The target is a bacterial B12-binding domain-containing protein.

Target sequence: MVDLNLLYEAILGGKLEQSVEVTNQAIAEGVEPQAIINGYMIKAMEEVGQRFQRGEAFVPNLLMAARAMKGSLDILKPLMKGDASTSLGKVVIGTVKGDLHDIGKNLVASMLEGCGFEVINLGVDVGSEKFIEAVKENKADILCLSALLTTTMNYMKEVIDALQAAGMRDEVKVMVGGAPVTNAFAQQVGADGYSEDASEAVAVARKLVSA

Starting binder sequence: SDETEEEKRARRLRLLAEIRRQLEELLAEDPDPNDFFGIVLRDYHRVLEAGLRRAPLSAAEEEALLAVLQRPKW

Predicted structure:
Amino acid sequence: MVDLNLLYEAILGGKLEQSVEVTNQAIAEGVEPQAIINGYMIKAMEEVGQRFQRGEAFVPNLLMAARAMKGSLDILKPLMKGDASTSLGKVVIGTVKGDLHDIGKNLVASMLEGCGFEVINLGVDVGSEKFIEAVKENKADILCLSALLTTTMNYMKEVIDALQAAGMRDEVKVMVGGAPVTNAFAQQVGADGYSEDASEAVAVARKLVSA
Amino acid sequence: SDETEEEKRARRLRLLAEIRRQLEELLAEDPDPNDFFGIVLRDYHRVLEAGLRRAPLSAAEEEALLAVLQRPKW
Repeated sequence: MVDLNLLYEAILGGKLEQSVEVTNQAIAEGVEPQAIINGYMIKAMEEVGQRFQRGEAFVPNLLMAARAMKGSLDILKPLMKGDASTSLGKVVIGTVKGDLHDIGKNLVASMLEGCGFEVINLGVDVGSEKFIEAVKENKADILCLSALLTTTMNYMKEVIDALQAAGMRDEVKVMVGGAPVTNAFAQQVGADGYSEDASEAVAVARKLVSA
Repeated sequence: SDETEEEKRARRLRLLAEIRRQLEELLAEDPDPNDFFGIVLRDYHRVLEAGLRRAPLSAAEEEALLAVLQRPKW
């Protein structure tokens, strides 16, 4: 009988080969993929995220855990059927016009992908028209906007207003983040969510697609 | 906390060294340069190496470098 706490520990410790090995054993023993995901894999990512927020884990730990989780998810997703939540949703992410900051945004994108989102990363210096086009073409569930500067964060409102003008505002959830961005600013510009860091971004994204 | 300034610095340097070692181990795997895992890994290694190149660092500089690696804003 496979011990699925080994999967939890493998993901938490960033052990890709162990994560995949235990996942294959669980499948061979007839364990339901959804039980593997919900009971152990998500819990491991939550714990590494909490350690990260407490200063007990760092960016390499997040990256290794996300890679280990993605390895196991890639095995499990094809085995899911019906209305199972194997795909959490599609995310379009980018840094707003005039801003070239991408290190933290790319970490958010990596974490979202590792946790099961399909991520379309538009890069930096992204104008509102490109955001709108990408959301429409991909039927994105979430649009994530990043800014590093107080002068560039104002373009977040421009993007949100452009969604409204295009009649698309109610079709996509908007999450914002970045060094100058606060929850108060997110509410002011009409975003649906705010997060301070990559681990919180995953938690907020999951809530947004469940709403 | 009753940590001396010397003890605080030793802790920060130990953490920076551990992060550096972990990033370098991952880079030695030669991750796919087109994968976001590889992109982010190289981004953070570049930030860490650039910060350490200015050594010796003040306490404020050490803390700022650690903050980027502990709680990067997005």

All structures and binding effects described here are computed predictions, and none has been measured.

In this binder, V40L with L41Y is predicted to reduce binding. Both positions lie in the binder's second helix, where Val40 rests against the target's Leu63, Asn106 and Leu107, and Leu41 also meets Leu63. The variant has no reliably modelled pose. Two larger side chains may crowd this patch, though their effects cannot be separated. The starting design remains the current lead.

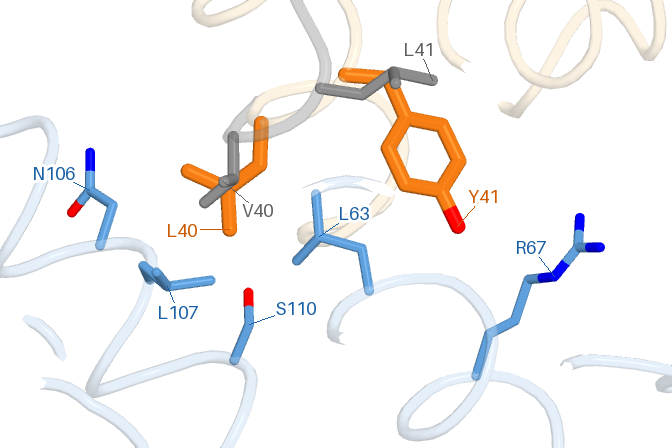
V40L and L41Y near target Leu63, Arg67, Asn106, Leu107 and Ser110, with old side chains in gray, new ones in orange and target residues in blue. Throughout, dashed lines are the polar contacts of just the one model drawn; the description keeps to bonds found in a majority of the models.

If the binder undergoes L23K and V40I, its complex with the target is expected to form less readily. Binder Leu23, in the first helix, normally touches target Pro60. Lysine brings a charge to that contact, while isoleucine adds bulk beside target Leu63. The variant cannot be placed on the target with confidence, so either replacement could be responsible, and neither is kept.

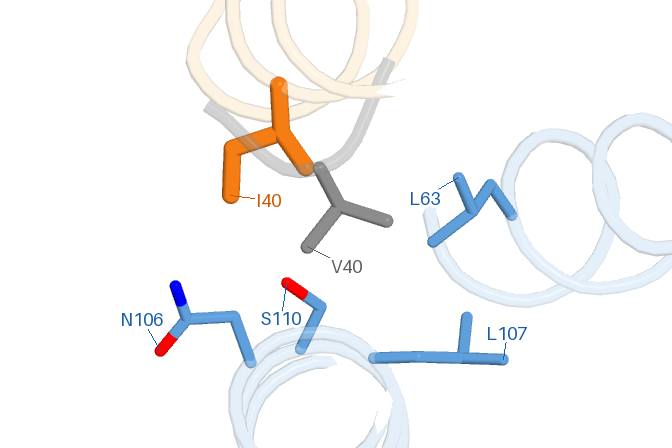
V40I beside target Leu63, Asn106, Leu107 and Ser110.

Binding is evaluated for D30I, which helps greatly in the prediction. Binder Asp30, in the loop after the first helix, has no steady partner, whereas Ile30 lies against target Met64 and Arg67. A hydrophobic side chain plausibly suits the methionine and the aliphatic part of the arginine. Target Arg67 also trades its salt bridge from binder Glu29 to Asp35, and binder Phe36 and Leu41 gain contacts with target Asn106 and Pro60, respectively. This variant becomes the current lead.

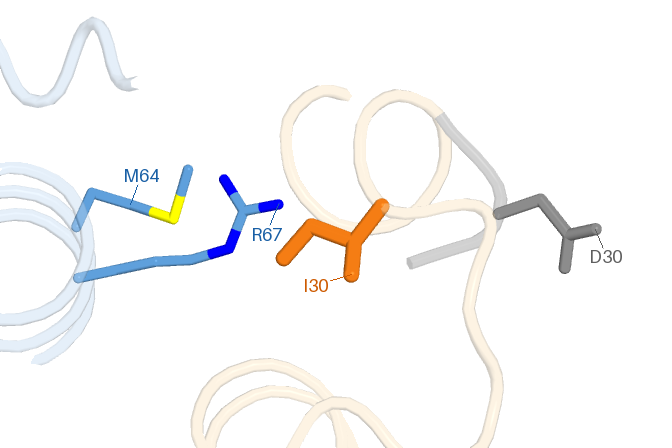
D30I with target Met64 and Arg67, the old binder overlaid on the new pose.

With W74I in place, the target is predicted to be engaged far worse than by the current lead. The binder's C-terminal Trp74 reaches into a pocket lined by target Gly104, Val108 and the strand segments Cys144 to Ser146 and Met175 to Gly177. Isoleucine keeps the backbone hydrogen bond to target Ser146 but loses the hydrogen bonds to Ser195 and much of the packing. It seems too small for the pocket and has no counterpart to the indole NH. Trp74 stays.

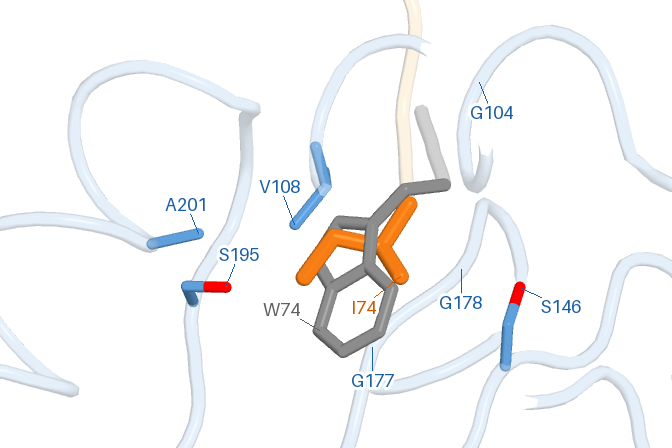
W74I among target Gly104, Val108, Ser146, Gly177 and Ser195.

The variant with I30F and V68T shows much poorer predicted binding. Binder Phe30 still meets target Met64 and Arg67, but the arginine's salt bridge reverts from binder Asp35 to Glu29. In the binder's third helix, Val68 only grazes target Val59, and Thr68 has no steady contact. The ring may shift the loop, or threonine may unsettle the helix, but the pair does not distinguish these possibilities. Both are dropped.

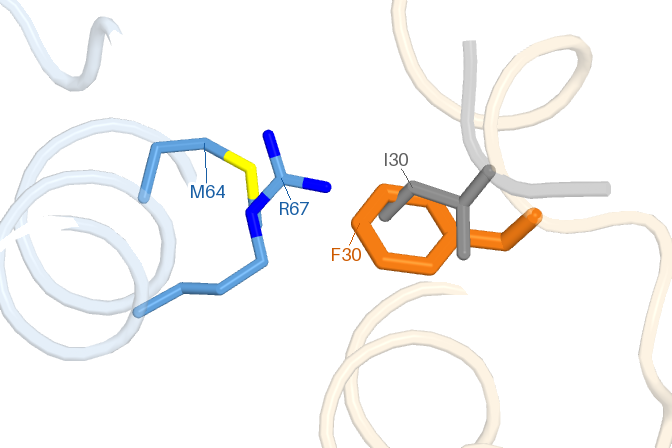
I30F next to target Met64 and Arg67.

In this model, Q22L with Q70M appears to leave the binder better at binding the target. In the first helix, binder Leu22 keeps the glutamine's contact with target Pro60 and adds Phe58. In the third, binder Met70 lies against Phe58 as Gln70 does. Nonpolar side chains probably suit these rings better than amides, although neither replacement can be credited alone. Binder Glu29 gains a salt bridge to target Lys15, while binder Tyr44 loses target Ile103 and Leu107, and binder Leu69 loses a backbone hydrogen bond to target Val59. Both replacements join the current lead.

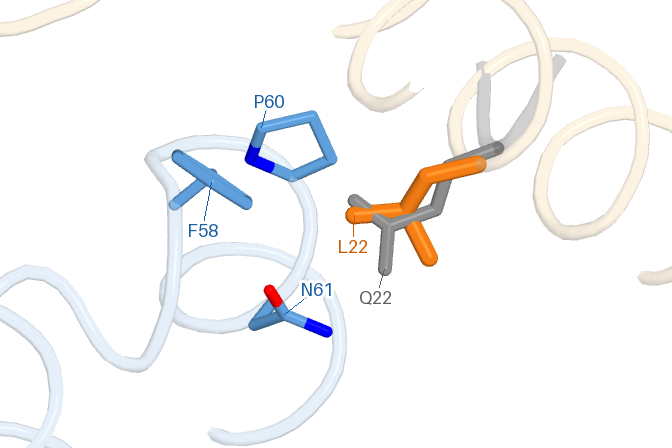
Q22L with target Phe58, Pro60 and Asn61.

In this binder, D35Y with D43I sharply reduces predicted binding. Binder Asp35, in the loop before the second helix, forms a salt bridge with target Arg67, and Asp43, within that helix, touches target Ile103. No dependable pose emerges for the variant. Removing the arginine's charged partner is a plausible cost, but isoleucine may contribute too. The current lead is unchanged.

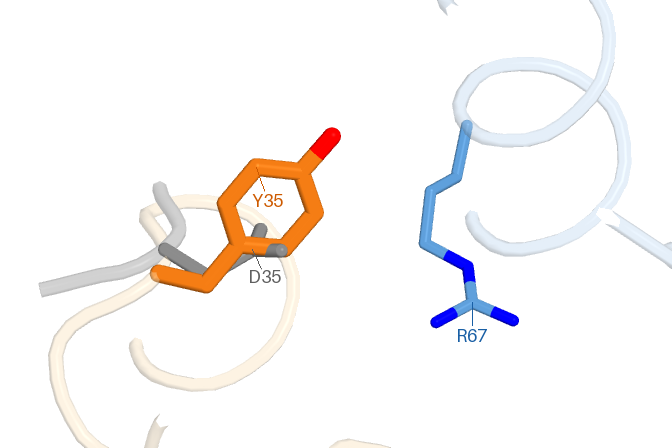
D35Y beside target Arg67.

If the binder undergoes F37R, the complex is predicted to form far less readily. Binder Phe37, early in the second helix, sits among target Leu63, Ala66, Arg67, Lys70 and Ser110. With arginine there, the binder's placement becomes uncertain. The likely reason is that aromatic packing gives way to a positive charge next to the target's own basic side chains. Phe37 is retained.

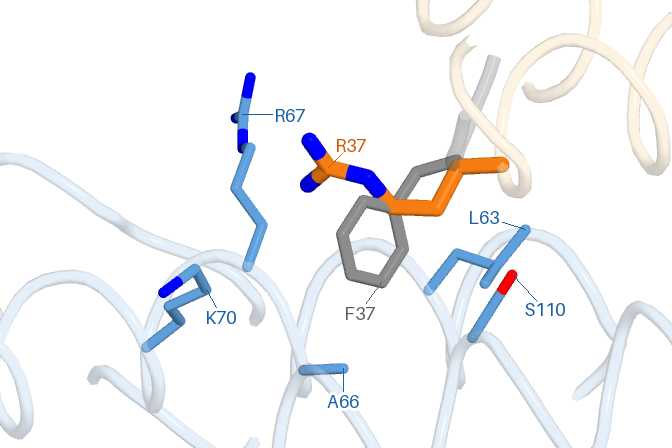
F37R among target Leu63, Ala66, Arg67, Lys70 and Ser110.

Binding is computed for L69F, and the replacement helps. Binder Leu69, in the third helix, only brushes target Val59, whereas Phe69 restores the hydrogen bond between their backbones. Binder Tyr44 regains target Ile103 and Leu107, and binder Pro72 picks up target Phe52, though some packing is lost, including that of binder Leu22 on target Phe58. Since the restored bond involves only main-chain atoms, the ring may act indirectly by seating this end of the binder. L69F is carried forward.

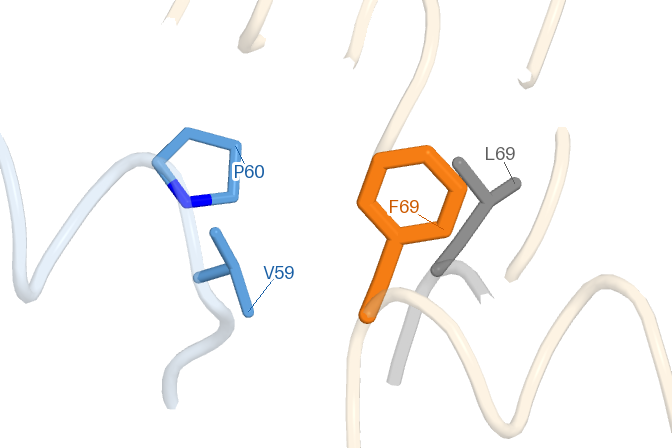
L69F near target Val59 and Pro60.

With F36I in place, the target is expected to be engaged about as well as by the current lead. At the start of the second helix, binder Phe36 touches target Asn106, while Ile36 touches Glu113 instead. Binder Val40 also gains target Leu107. This looks like an even exchange of modest contacts, and the current lead keeps Phe36.

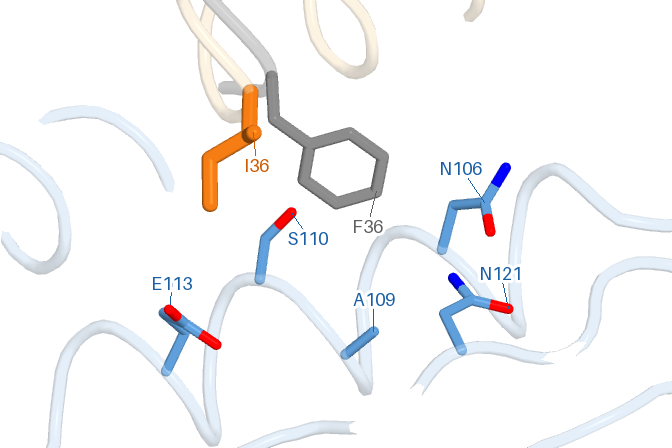
F36I with target Asn106, Ala109, Ser110, Glu113 and Asn121.

The Y44F variant shows essentially unchanged binding in the prediction. Either ring, projecting from the binder's second helix, lies against target Val59, Ile103 and Leu107. The hydroxyl therefore seems to add little on this hydrophobic surface. Tyr44 stays.

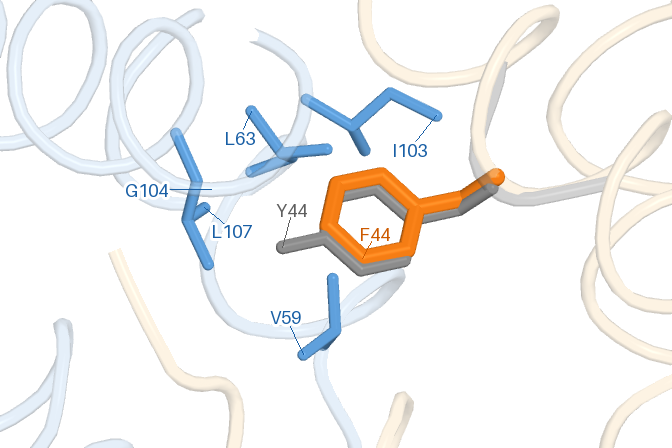
Y44F among target Val59, Leu63, Ile103, Gly104 and Leu107.

In this model, D43W with P72F appears to leave the binder much worse at binding the target. Binder Trp43 loses the aspartate's contact with target Ile103 and finds no other. In the binder's tail, Pro72 touches target Phe52, Val59, Leu107 and Ala198. Phe72 gives up Phe52 but adds Leu63, Ile103 and Gly104, keeping the backbone hydrogen bond to Ala198. Meanwhile binder Asp35, Phe36 and Phe37 each lose some packing. The added bulk may displace the second helix, so broader contact at one position need not improve the whole. Neither replacement is kept.

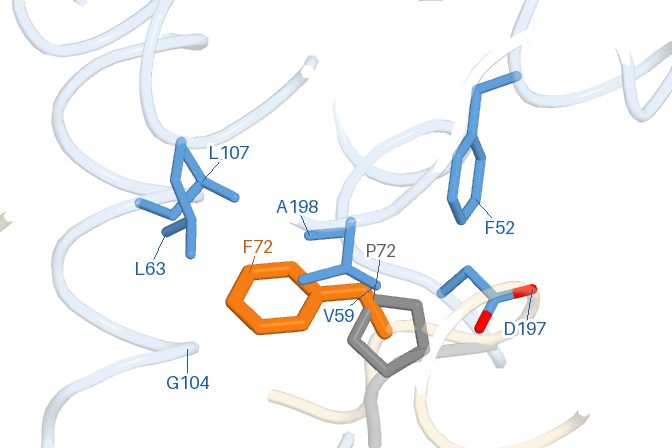
P72F among target Phe52, Val59, Leu63, Gly104, Leu107, Asp197 and Ala198.

In this binder, K73Y with W74N lowers computed binding. Binder Lys73 normally touches target Ala179 and forms a salt bridge with Glu196, while Trp74 fills the neighboring pocket. Neither new residue holds a steady contact, and binder Pro72 loses its hydrogen bond to target Ala198, suggesting that the tail loses its anchor. The contacts do not explain why the penalty is milder than for W74I. The current lead stands.

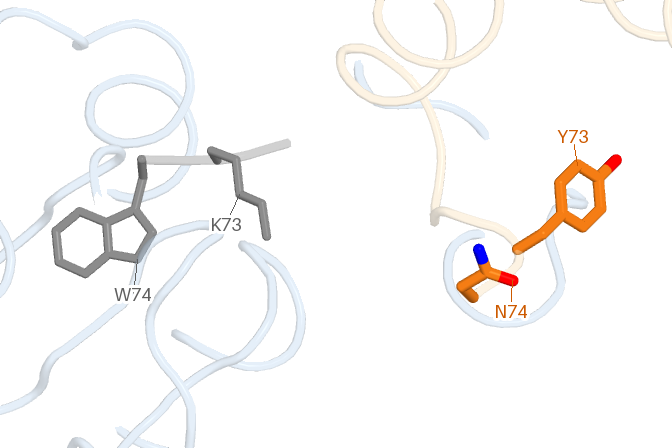
K73Y and W74N, with the old binder overlaid on the new pose and no target residue near enough to draw.

If the binder undergoes K73R, the complex is expected to form about as readily. Binder Arg73 lacks the lysine's salt bridge to target Glu196, but rests against that residue and Ala179, and hydrogen bonds to the backbone of target Gly178 and Ala179. One kind of polar contact apparently compensates for another. Lys73 is retained.

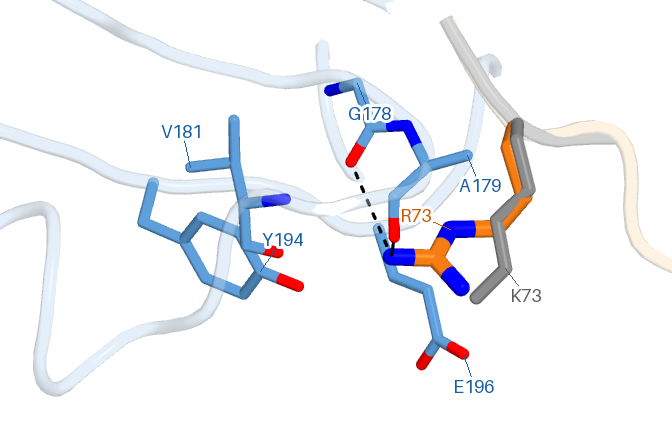
K73R near target Gly178, Ala179, Val181, Tyr194 and Glu196.

Binding is modelled for Y44E with W74R, and the pair hurts it severely. Binder Glu44 only skims the hydrophobic surface around target Val59 and Ile103 that tyrosine covers. Binder Arg74 forms a salt bridge with target Glu196 but makes none of tryptophan's pocket contacts. Charged side chains seem poorly suited to both sites, although their separate costs are unknown. Both aromatic residues stay.

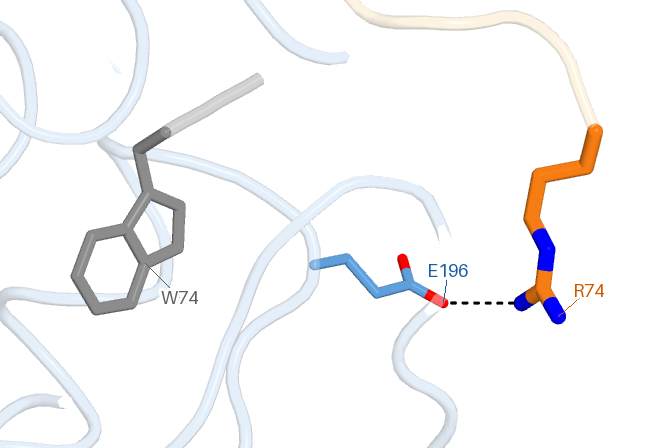
W74R with target Glu196, the old binder overlaid on the new pose.

With D43Q in place, the modelled binder engages the target about as well as the current lead does. Binder Asp43 sits close to the like charge of target Asp102. Glutamine removes that pairing, hydrogen bonds to target Asp102 and Asn106, and still touches Ile103. These contacts look more favorable and do not account for the lack of gain. The replacement is not adopted.

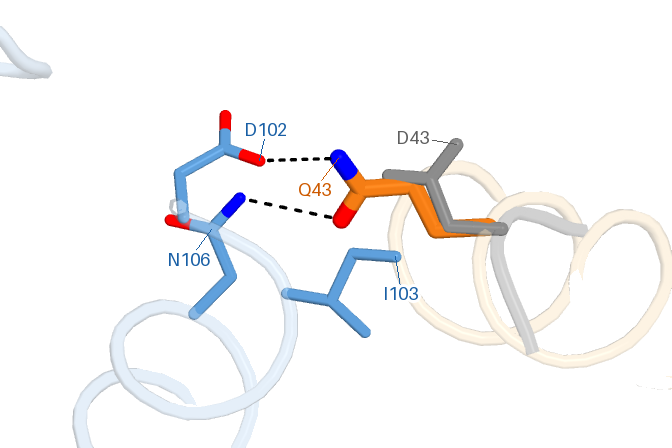
D43Q beside target Asp102, Ile103 and Asn106.

The L23E variant shows about the same predicted binding. Binder Glu23 touches target Pro60 as leucine does, perhaps through its methylene groups, and binder Val40 and Met70 gain target Leu107 and Gly55, respectively. Position 23 can thus accept at least a negative charge. That casts some suspicion on V40I in the earlier pair with L23K, though lysine may behave differently. Leu23 stays.

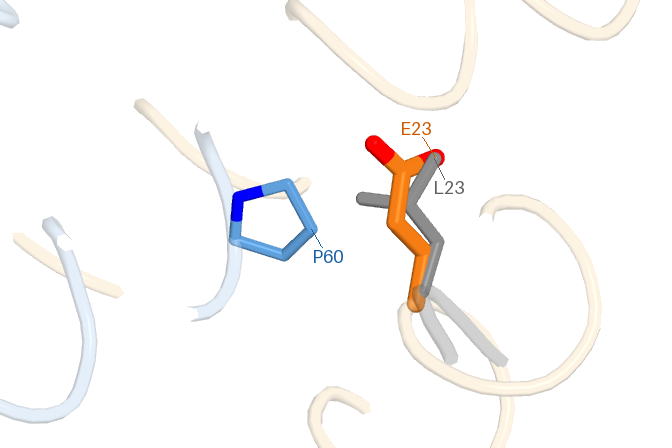
L23E next to target Pro60.

In this model, F36P appears to leave the binder no better or worse at binding the target. Binder Pro36 gives up the contact with target Asn106 and scarcely reaches Ser110, while binder Val40 again gains target Leu107. Proline is often tolerated at the start of a helix, and this result, like F36I, suggests that the aromatic ring is dispensable. The current lead is kept.

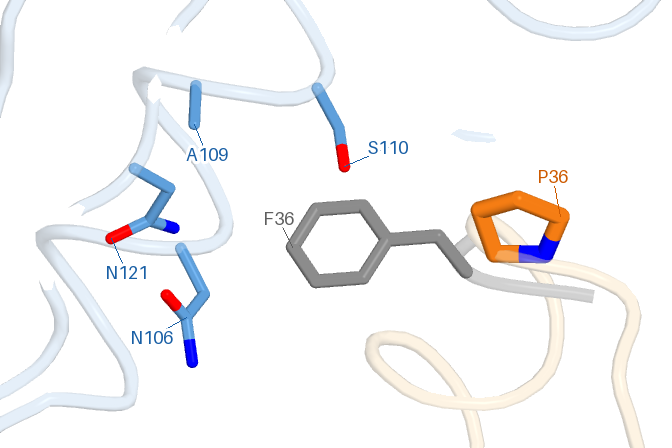
F36P near target Asn106, Ala109, Ser110 and Asn121.

The best design overall carries Q22L, D30I, L69F and Q70M. It is predicted to bind far better than the starting design, and its interface is modelled with confidence.

Final binder sequence: SDETEEEKRARRLRLLAEIRRLLEELLAEIPDPNDFFGIVLRDYHRVLEAGLRRAPLSAAEEEALLAVFMRPKW

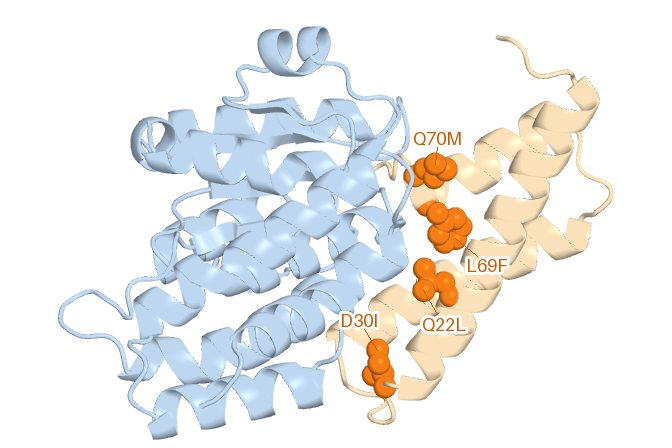
The whole final complex, with the target in pale blue, the binder in pale orange and the side chains that differ from the start as orange spheres.

The predictions favor a binder that anchors Trp74 in the target's strand-lined pocket, with hydrogen bonds to target Ser146 and Ser195, and sets Phe37 against target Leu63, Ala66 and Arg67. They also favor nonpolar coverage of the target from Phe58 to Arg67: isoleucine at binder position 30 gives the largest gain, Leu22 and Met70 help as a pair, and Phe69 helps while making a backbone hydrogen bond to target Val59. Either tyrosine or phenylalanine serves at binder position 44, and either lysine or arginine at 73. Binder position 23 accepts glutamate, 36 accepts isoleucine or proline, and 43 accepts glutamine, all without predicted gain.

The clearest things to avoid in the binder are a smaller side chain in place of Trp74 and arginine at position 37. On the less direct evidence of paired replacements, the predictions also favor keeping binder Asp35 opposite target Arg67, keeping charge out of binder positions 44 and 74, and avoiding extra bulk in place of Ile30, Val40, Leu41 and Pro72.